Interviewer: The target is a DUF1798 family protein from Bacillales.

Target sequence: MTLYQQTTALLEVCEGCLTRFFTMREQAAVPDFFTDVKPFADEWQPQVNDWAQAATAWLADHPQKYMHAVQIESAKEGLNQVIVQSFYKETSKKRFTDTVFAARYTLNSLQKLLEVQ

Starting minibinder sequence: QKYADGENGKYYVGAYADDDEDKDVIDDLLVIAFRMLERREKPDPKLVKRAAELAGIEESDVVAAIEEEHEGKRYLLALTKDGKLRIFRLNQ

Predicted complex (target, then binder):
Amino acid sequence: MTLYQQTTALLEVCEGCLTRFFTMREQAAVPDFFTDVKPFADEWQPQVNDWAQAATAWLADHPQKYMHAVQIESAKEGLNQVIVQSFYKETSKKRFTDTVFAARYTLNSLQKLLEVQ
Amino acid sequence: QKYADGENGKYYVGAYADDDEDKDVIDDLLVIAFRMLERREKPDPKLVKRAAELAGIEESDVVAAIEEEHEGKRYLLALTKDGKLRIFRLNQ
């Protein structure tokens, strides 16, 4: 997958995490670790890590004024957190949504930079 | 070791958190629990016994258990065969 495709896929994951979080809260649902949480995290956390590595390498080759490796690392950490947290209605609503929105902002910003190339 | 459970033995993941203070730290504990419980390390038998007692289940139903300190408070994190990721706040 290209970096643009990876970035776009993770934007979709962000939206899916938001939807899942509010669905779990609305339904007062409890996830099953083995059938729900682990399979999803196993699918996406490696892809988040691969994205962060590729994005950091791209920024090293294409220096930007307002985006640097530190924002990529913050988005990586936030994405890895919300992938798990989105399943649990006990997660702090404000902290969770702020984390998703910060990651989404970085992903959107990178996506736009990649489009100009 | 033993303490009054009505106030301090709360279940968070797979149950409701009744204390706003503990709710603020659940976000971080979920990430820690997930990463540590994915490991294939043999769980500490003492933690398995403690988790089984706190959850009211058999020791053989505890898949993994770890103890974690977060922001000066102690927690027992356990994965049980019913698929629940359980977090208990420990008193001294």

Designer: Every structure and outcome here is computed, and none rests on a binding measurement.

Interviewer: The starting binder is our first template. Say whether E38R raises its predicted binding.

Designer: It doesn't; predicted binding is flat. E38, on the binder's first helix, lies near the like-charged target D42. Arginine forms a salt bridge there and a hydrogen bond to target Q45. That looks favorable but brings no gain, perhaps because water competes for these interactions. The template keeps E38.

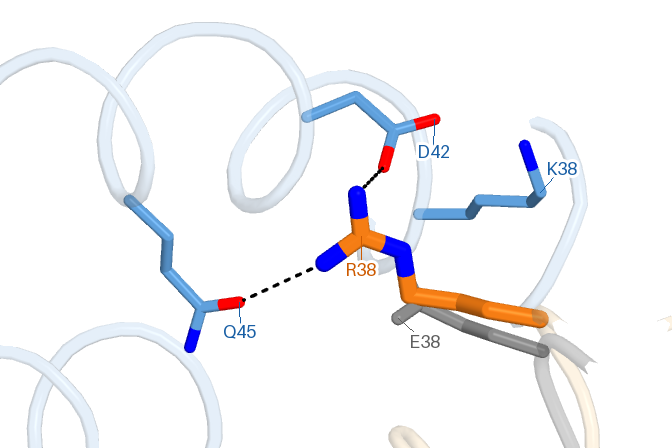
E38R near target K38, D42 and Q45, with the old side chain gray, the new one orange and target residues blue. Dashes in these pictures mark polar contacts in a single prediction; the discussion ignores those that don't recur across predictions.

Interviewer: Does F34D compromise recognition of the target?

Designer: Yes, predicted recognition is severely compromised. The binder's F34, on the same helix, nestles among target F33, V37, K38, A41 and V84. With aspartate, no reliable complex emerges. A short, charged side chain probably cannot replace a ring on this largely nonpolar patch. F34 stays.

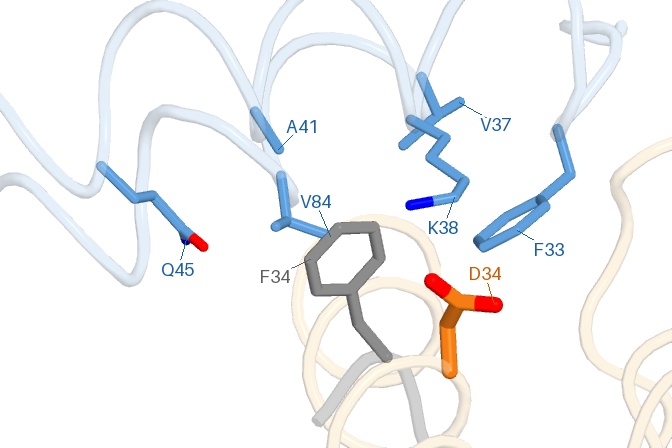
F34D laid onto the template's pose, with target F33, V37, K38, A41, Q45 and V84.

Interviewer: Is the binder expected to bind better with I26K/F34Q?

Designer: No, worse. In the template, helix residue I26 touches target E90 and F34 fills its patch, whereas the variant's placement is uncertain. Losing the ring again is a plausible cause, but the lysine may contribute. Neither substitution is kept.

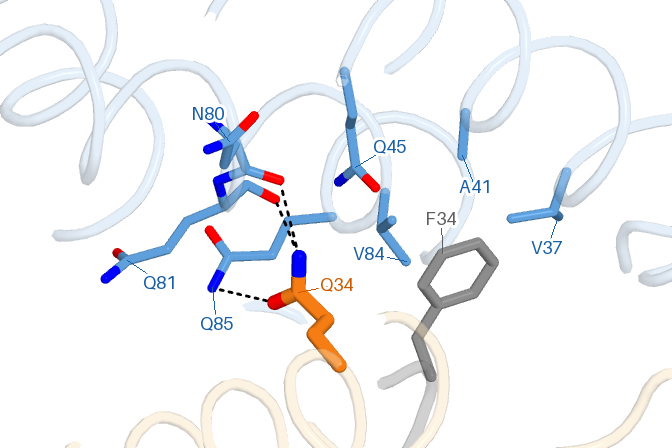
F34Q with target V37, A41, Q45, N80, Q81, V84 and Q85.

Interviewer: Is the L30R variant predicted to strengthen or weaken binding?

Designer: Neither; predicted binding stays about the same. Both side chains reach from the helix to target Y88, and arginine's hydrocarbon stem may stand in for leucine. Among other shifts, the binder's F34 trades target V37 and V84 for D42 and Q45. The template retains L30.

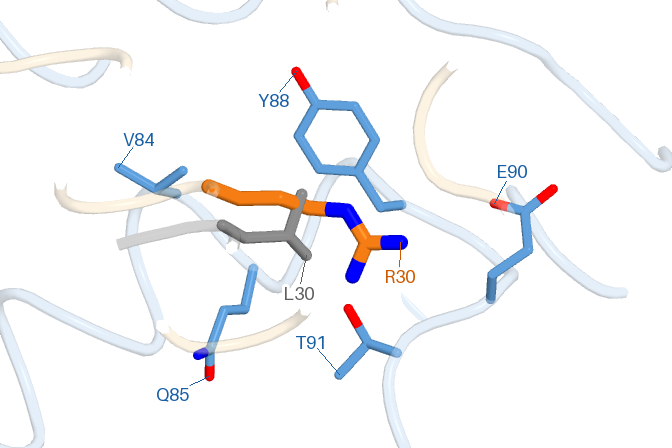
L30R with target V84, Q85, Y88, E90 and T91.

Interviewer: Say whether T80S raises predicted binding.

Designer: It does, in the model. Position 80, on the binder's fourth strand, only grazes target F34 with or without threonine's methyl group. The binder's I26 also loses touch with target E90, so the contacts don't explain the gain. T80S enters the template.

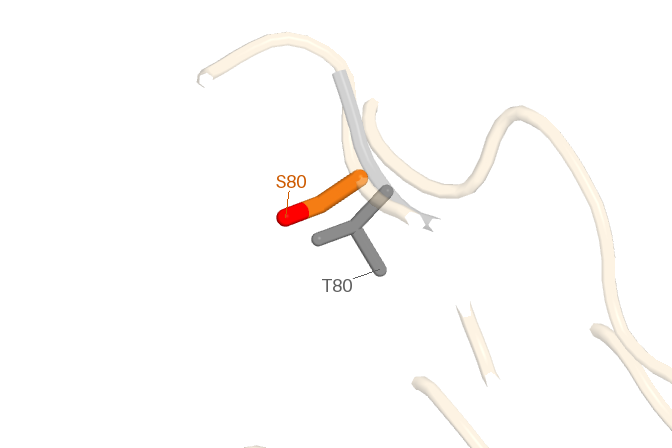
T80S, with no target residue close enough to be drawn.

Interviewer: Does D27S compromise recognition in that new template?

Designer: No, predicted recognition improves. On the helix, D27 forms a salt bridge with target R95, rests against T91, S92 and R95, and hydrogen-bonds to Q85 and S92. Serine retains only the bond from its backbone to Q85 and the bond to the S92 backbone.

Elsewhere, the backbone of the binder's G14 gains a hydrogen bond to target E90, and its K23 meets target S92, though it also nears the like-charged target R25. The smaller residue may let the binder settle better against this target loop. D27S is carried forward.

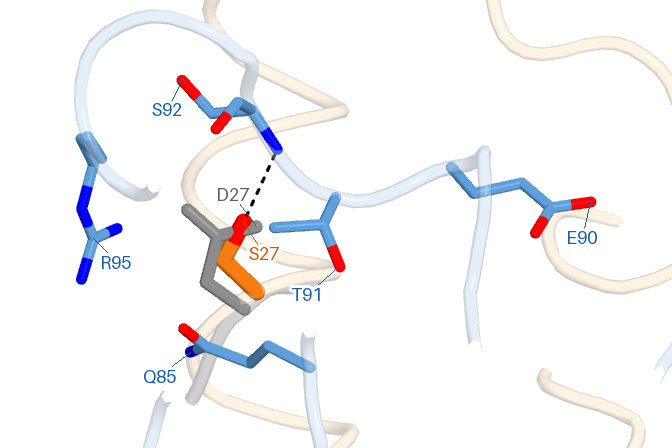
D27S with target Q85, E90, T91, S92 and R95.

Interviewer: Does the model have the binder binding better with S27D/F34M?

Designer: No, far worse. Aspartate restores the salt bridge to target R95 but undoes the previous improvement. Methionine still touches target F33, K38 and V84 but misses V37 and A41, and the binder's D24, I26 and L85 lose contacts too. Both substitutions may cost something, with the flexible methionine covering the patch less fully than a ring. The template is unchanged.

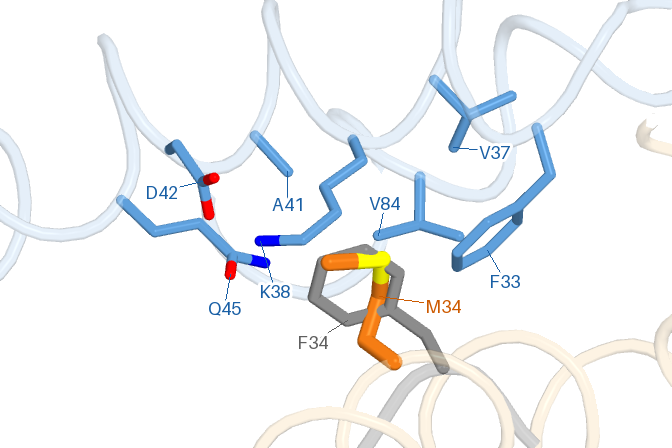
F34M with target F33, V37, K38, A41, D42, Q45 and V84.

Interviewer: Is D28M/K84F predicted to strengthen or weaken binding?

Designer: Predicted to weaken it greatly. The helix's D28 pairs with target R95, which methionine merely brushes, and the backbone of the binder's D24 loses its hydrogen bond to that arginine. On the fifth strand, K84 skims target V30, while phenylalanine finds no lasting partner. The lost charge pair is a likely contributor, though this step cannot separate the substitutions. Both are dropped.

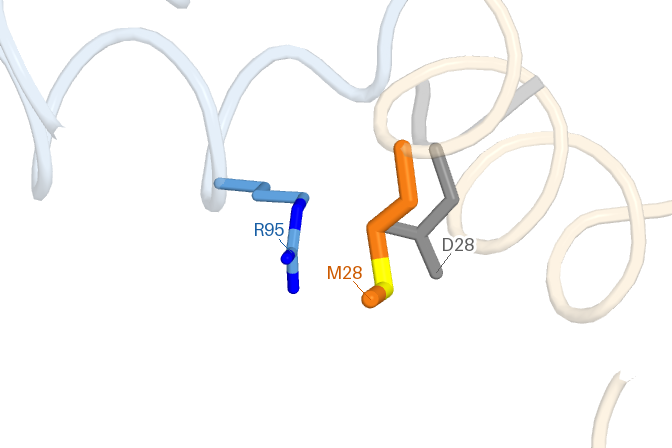
D28M with target R95.

Interviewer: Say whether V31Y raises predicted binding.

Designer: It doesn't; the prediction falls. The binder's V31 sits on the helix against target Q81 and Q85. Tyrosine touches N80 and Q81 but gives up Q85, suggesting that a long side chain overshoots a spot where valine fits. V31 stays.

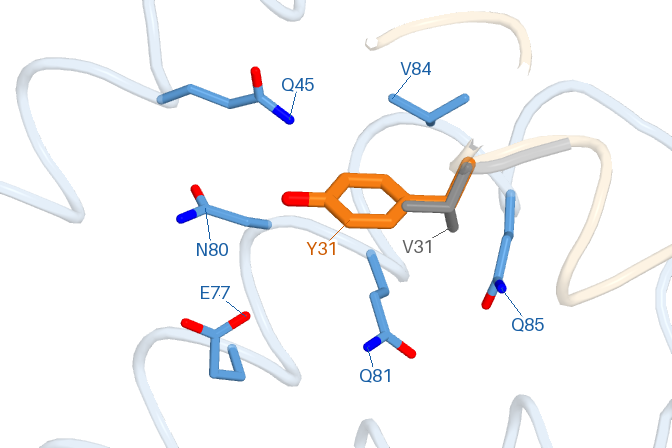
V31Y with target Q45, E77, N80, Q81, V84 and Q85.

Interviewer: Does L30I/L79V compromise recognition?

Designer: No, predicted recognition is essentially unaffected. Isoleucine preserves the helix's contact with target Y88. On the fourth strand, L79 touches target F33 and F34, while the shorter valine reaches only F34. These modest nonpolar changes seem tolerated together, but the template keeps both leucines.

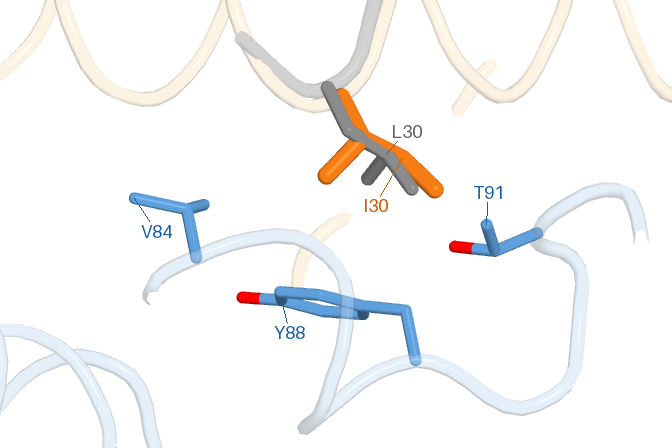
L30I with target V84, Y88 and T91.

Interviewer: Should we expect better binding with R40K?

Designer: No, about the same is predicted. R40, in a binder loop, has only a glancing contact with target F34, and lysine has no consistent one. The charge is preserved and there is little contact to lose, which may explain the flat result. R40 remains.

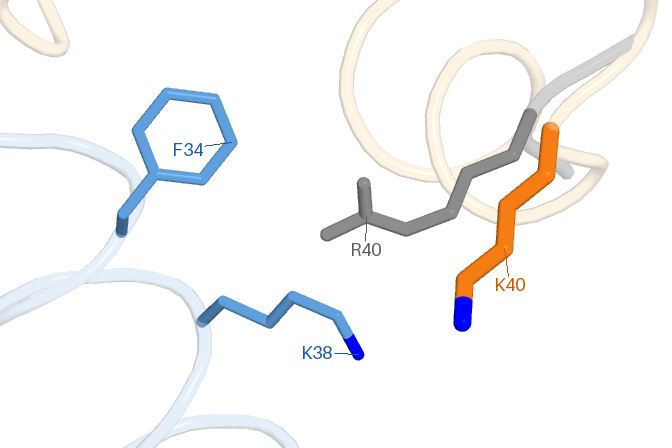
R40K with target F34 and K38.

Interviewer: Is I26T/R40D predicted to strengthen or weaken binding?

Designer: Predicted to weaken it. Threonine still touches target E90, as isoleucine does, while aspartate loses the faint contact with target F34. The binder's S27 gains target T91, but its D24 stops resting against target R95 and its L85 leaves target Y88. Either the more polar helix residue or the reversed loop charge could be responsible. Neither is adopted.

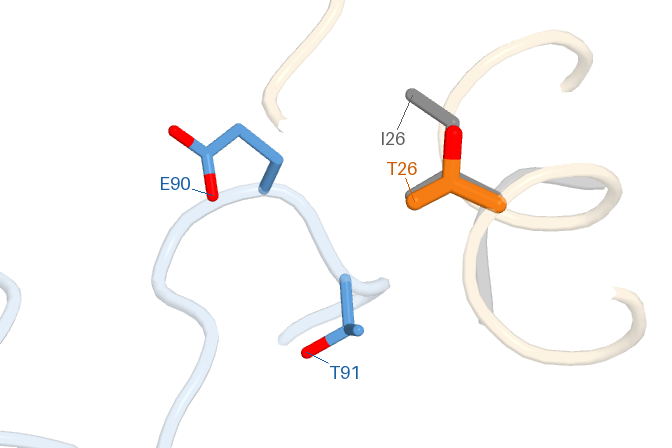
I26T with target E90 and T91.

Interviewer: Say whether F34M/L85S raises predicted binding.

Designer: It doesn't; it lowers the prediction sharply, leaving no dependable bound arrangement. The binder gives up both the ring in its nonpolar patch and the fifth-strand leucine that leans on target Y88. Weakening both hydrophobic contacts may be too much, though their shares are unknown. The template stands.

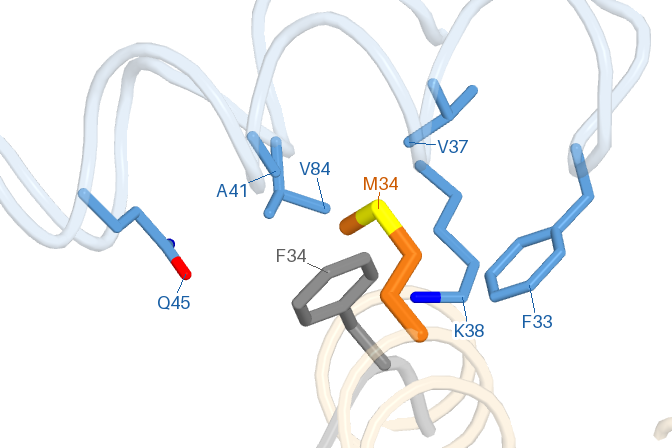
F34M laid onto the template's pose, with target F33, V37, K38, A41, Q45 and V84.

Interviewer: Does D24S/D28E compromise recognition?

Designer: Yes, predicted recognition is compromised. The helix's D24 hydrogen-bonds to target S92, lies against target R95 and bonds to it through the backbone. Serine has just a hydrogen bond to R95. Glutamate at 28 preserves the salt bridge to R95, so I suspect the losses at 24, although the longer acid could matter too. Both aspartates stay.

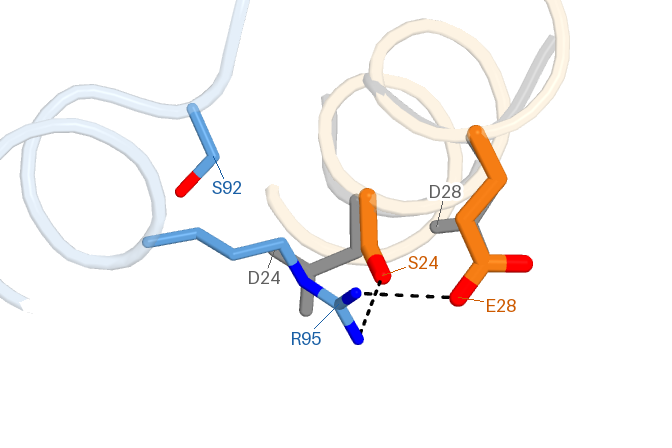
D24S/D28E with target S92 and R95.

Interviewer: Is the binder modelled to bind better with A17V/L37F?

Designer: Yes, better. Loop position 17 has no sustained target contact as either alanine or valine. On the helix, L37 has none either, but phenylalanine reaches target F33. That aromatic contact plausibly extends the nonpolar interface, although an indirect effect of valine cannot be excluded. Both substitutions join the template.

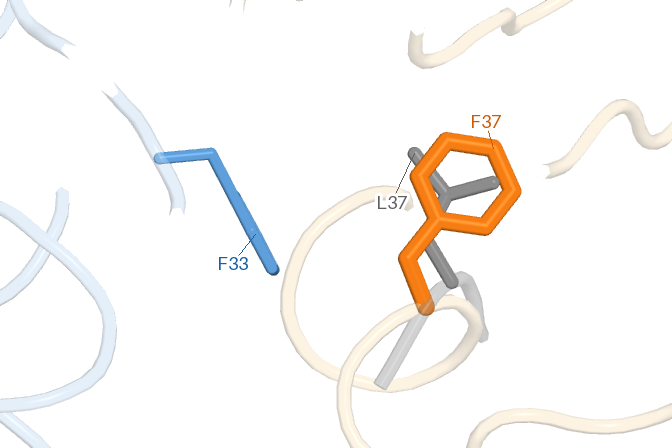
L37F with target F33.

Interviewer: Is V31K predicted to strengthen or weaken binding?

Designer: Predicted to weaken it greatly. Lysine keeps valine's contact with target Q81 but loses Q85, and the binder's F34 loses target V37. As with tyrosine, a longer side chain seems to fit poorly, and this one adds a charge with no salt-bridge partner. V31 is retained.

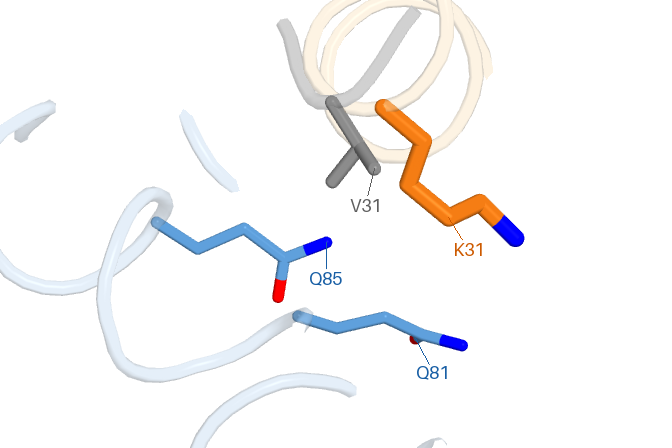
V31K with target Q81 and Q85.

Interviewer: Say whether D28M/G83Y raises predicted binding.

Designer: It doesn't; predicted binding drops steeply, and the model cannot place the binder with confidence. D28M again removes the acid that pairs with target R95. G83, on the binder's fifth strand, makes a backbone-to-backbone hydrogen bond with target F33, a close approach that tyrosine could obstruct. Either or both may be responsible, and neither is kept.

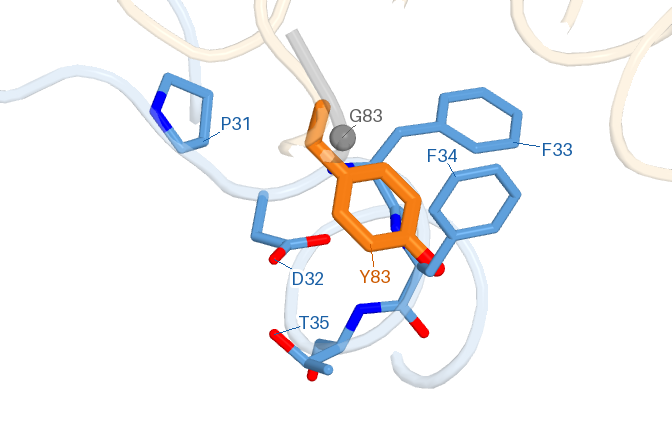
G83Y laid onto the template's pose, with target P31, D32, F33, F34 and T35.

Interviewer: Which design comes out best overall?

Designer: The template carrying A17V/D27S/L37F/T80S. It is predicted to bind far better than the start, with a confidently modelled interface.

Final sequence: QKYADGENGKYYVGAYVDDDEDKDVISDLLVIAFRMFERREKPDPKLVKRAAELAGIEESDVVAAIEEEHEGKRYLLALSKDGKLRIFRLNQ

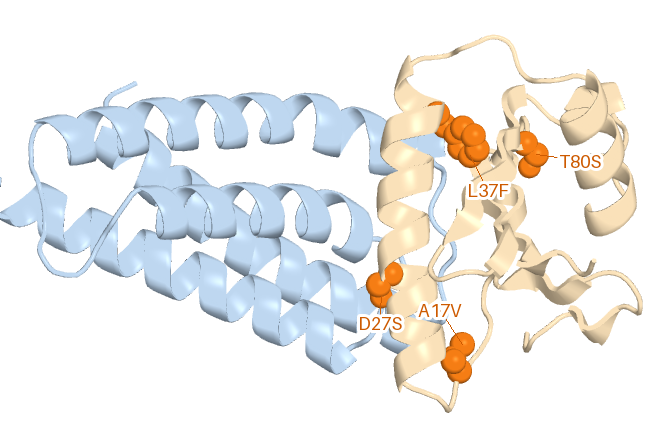
The final complex, with the target pale blue, the binder pale orange and side chains that differ from the start as orange spheres.

Interviewer: What does this target want from a binder?

Designer: The predictions favor a nonpolar center: phenylalanine at binder position 34 against target F33, V37, K38, A41 and V84, probably helped by another at 37 against target F33. They favor compact valine at 31, beside target Q81 and Q85. The binder's L30 and L85 cover target Y88, and its L79 meets target F33 and F34, with some latitude at 30 and 79.

Around target S92 and R95, the favored arrangement is serine at binder position 27 with aspartates at 24 and 28, though the aspartates are only ever changed alongside another residue. The same caveat applies to glycine at 83, whose backbone bonds to target F33. Serine is preferred at 80 for no evident reason.

The predictions argue against long side chains at 31, losing the ring at 34 and, more tentatively, removing the acid at 28 or adding bulk at 83. They also caution against prizing every salt bridge: adding one at 38 brings no predicted gain, and the binder is predicted to do better with serine at 27 than with the aspartate that forms one.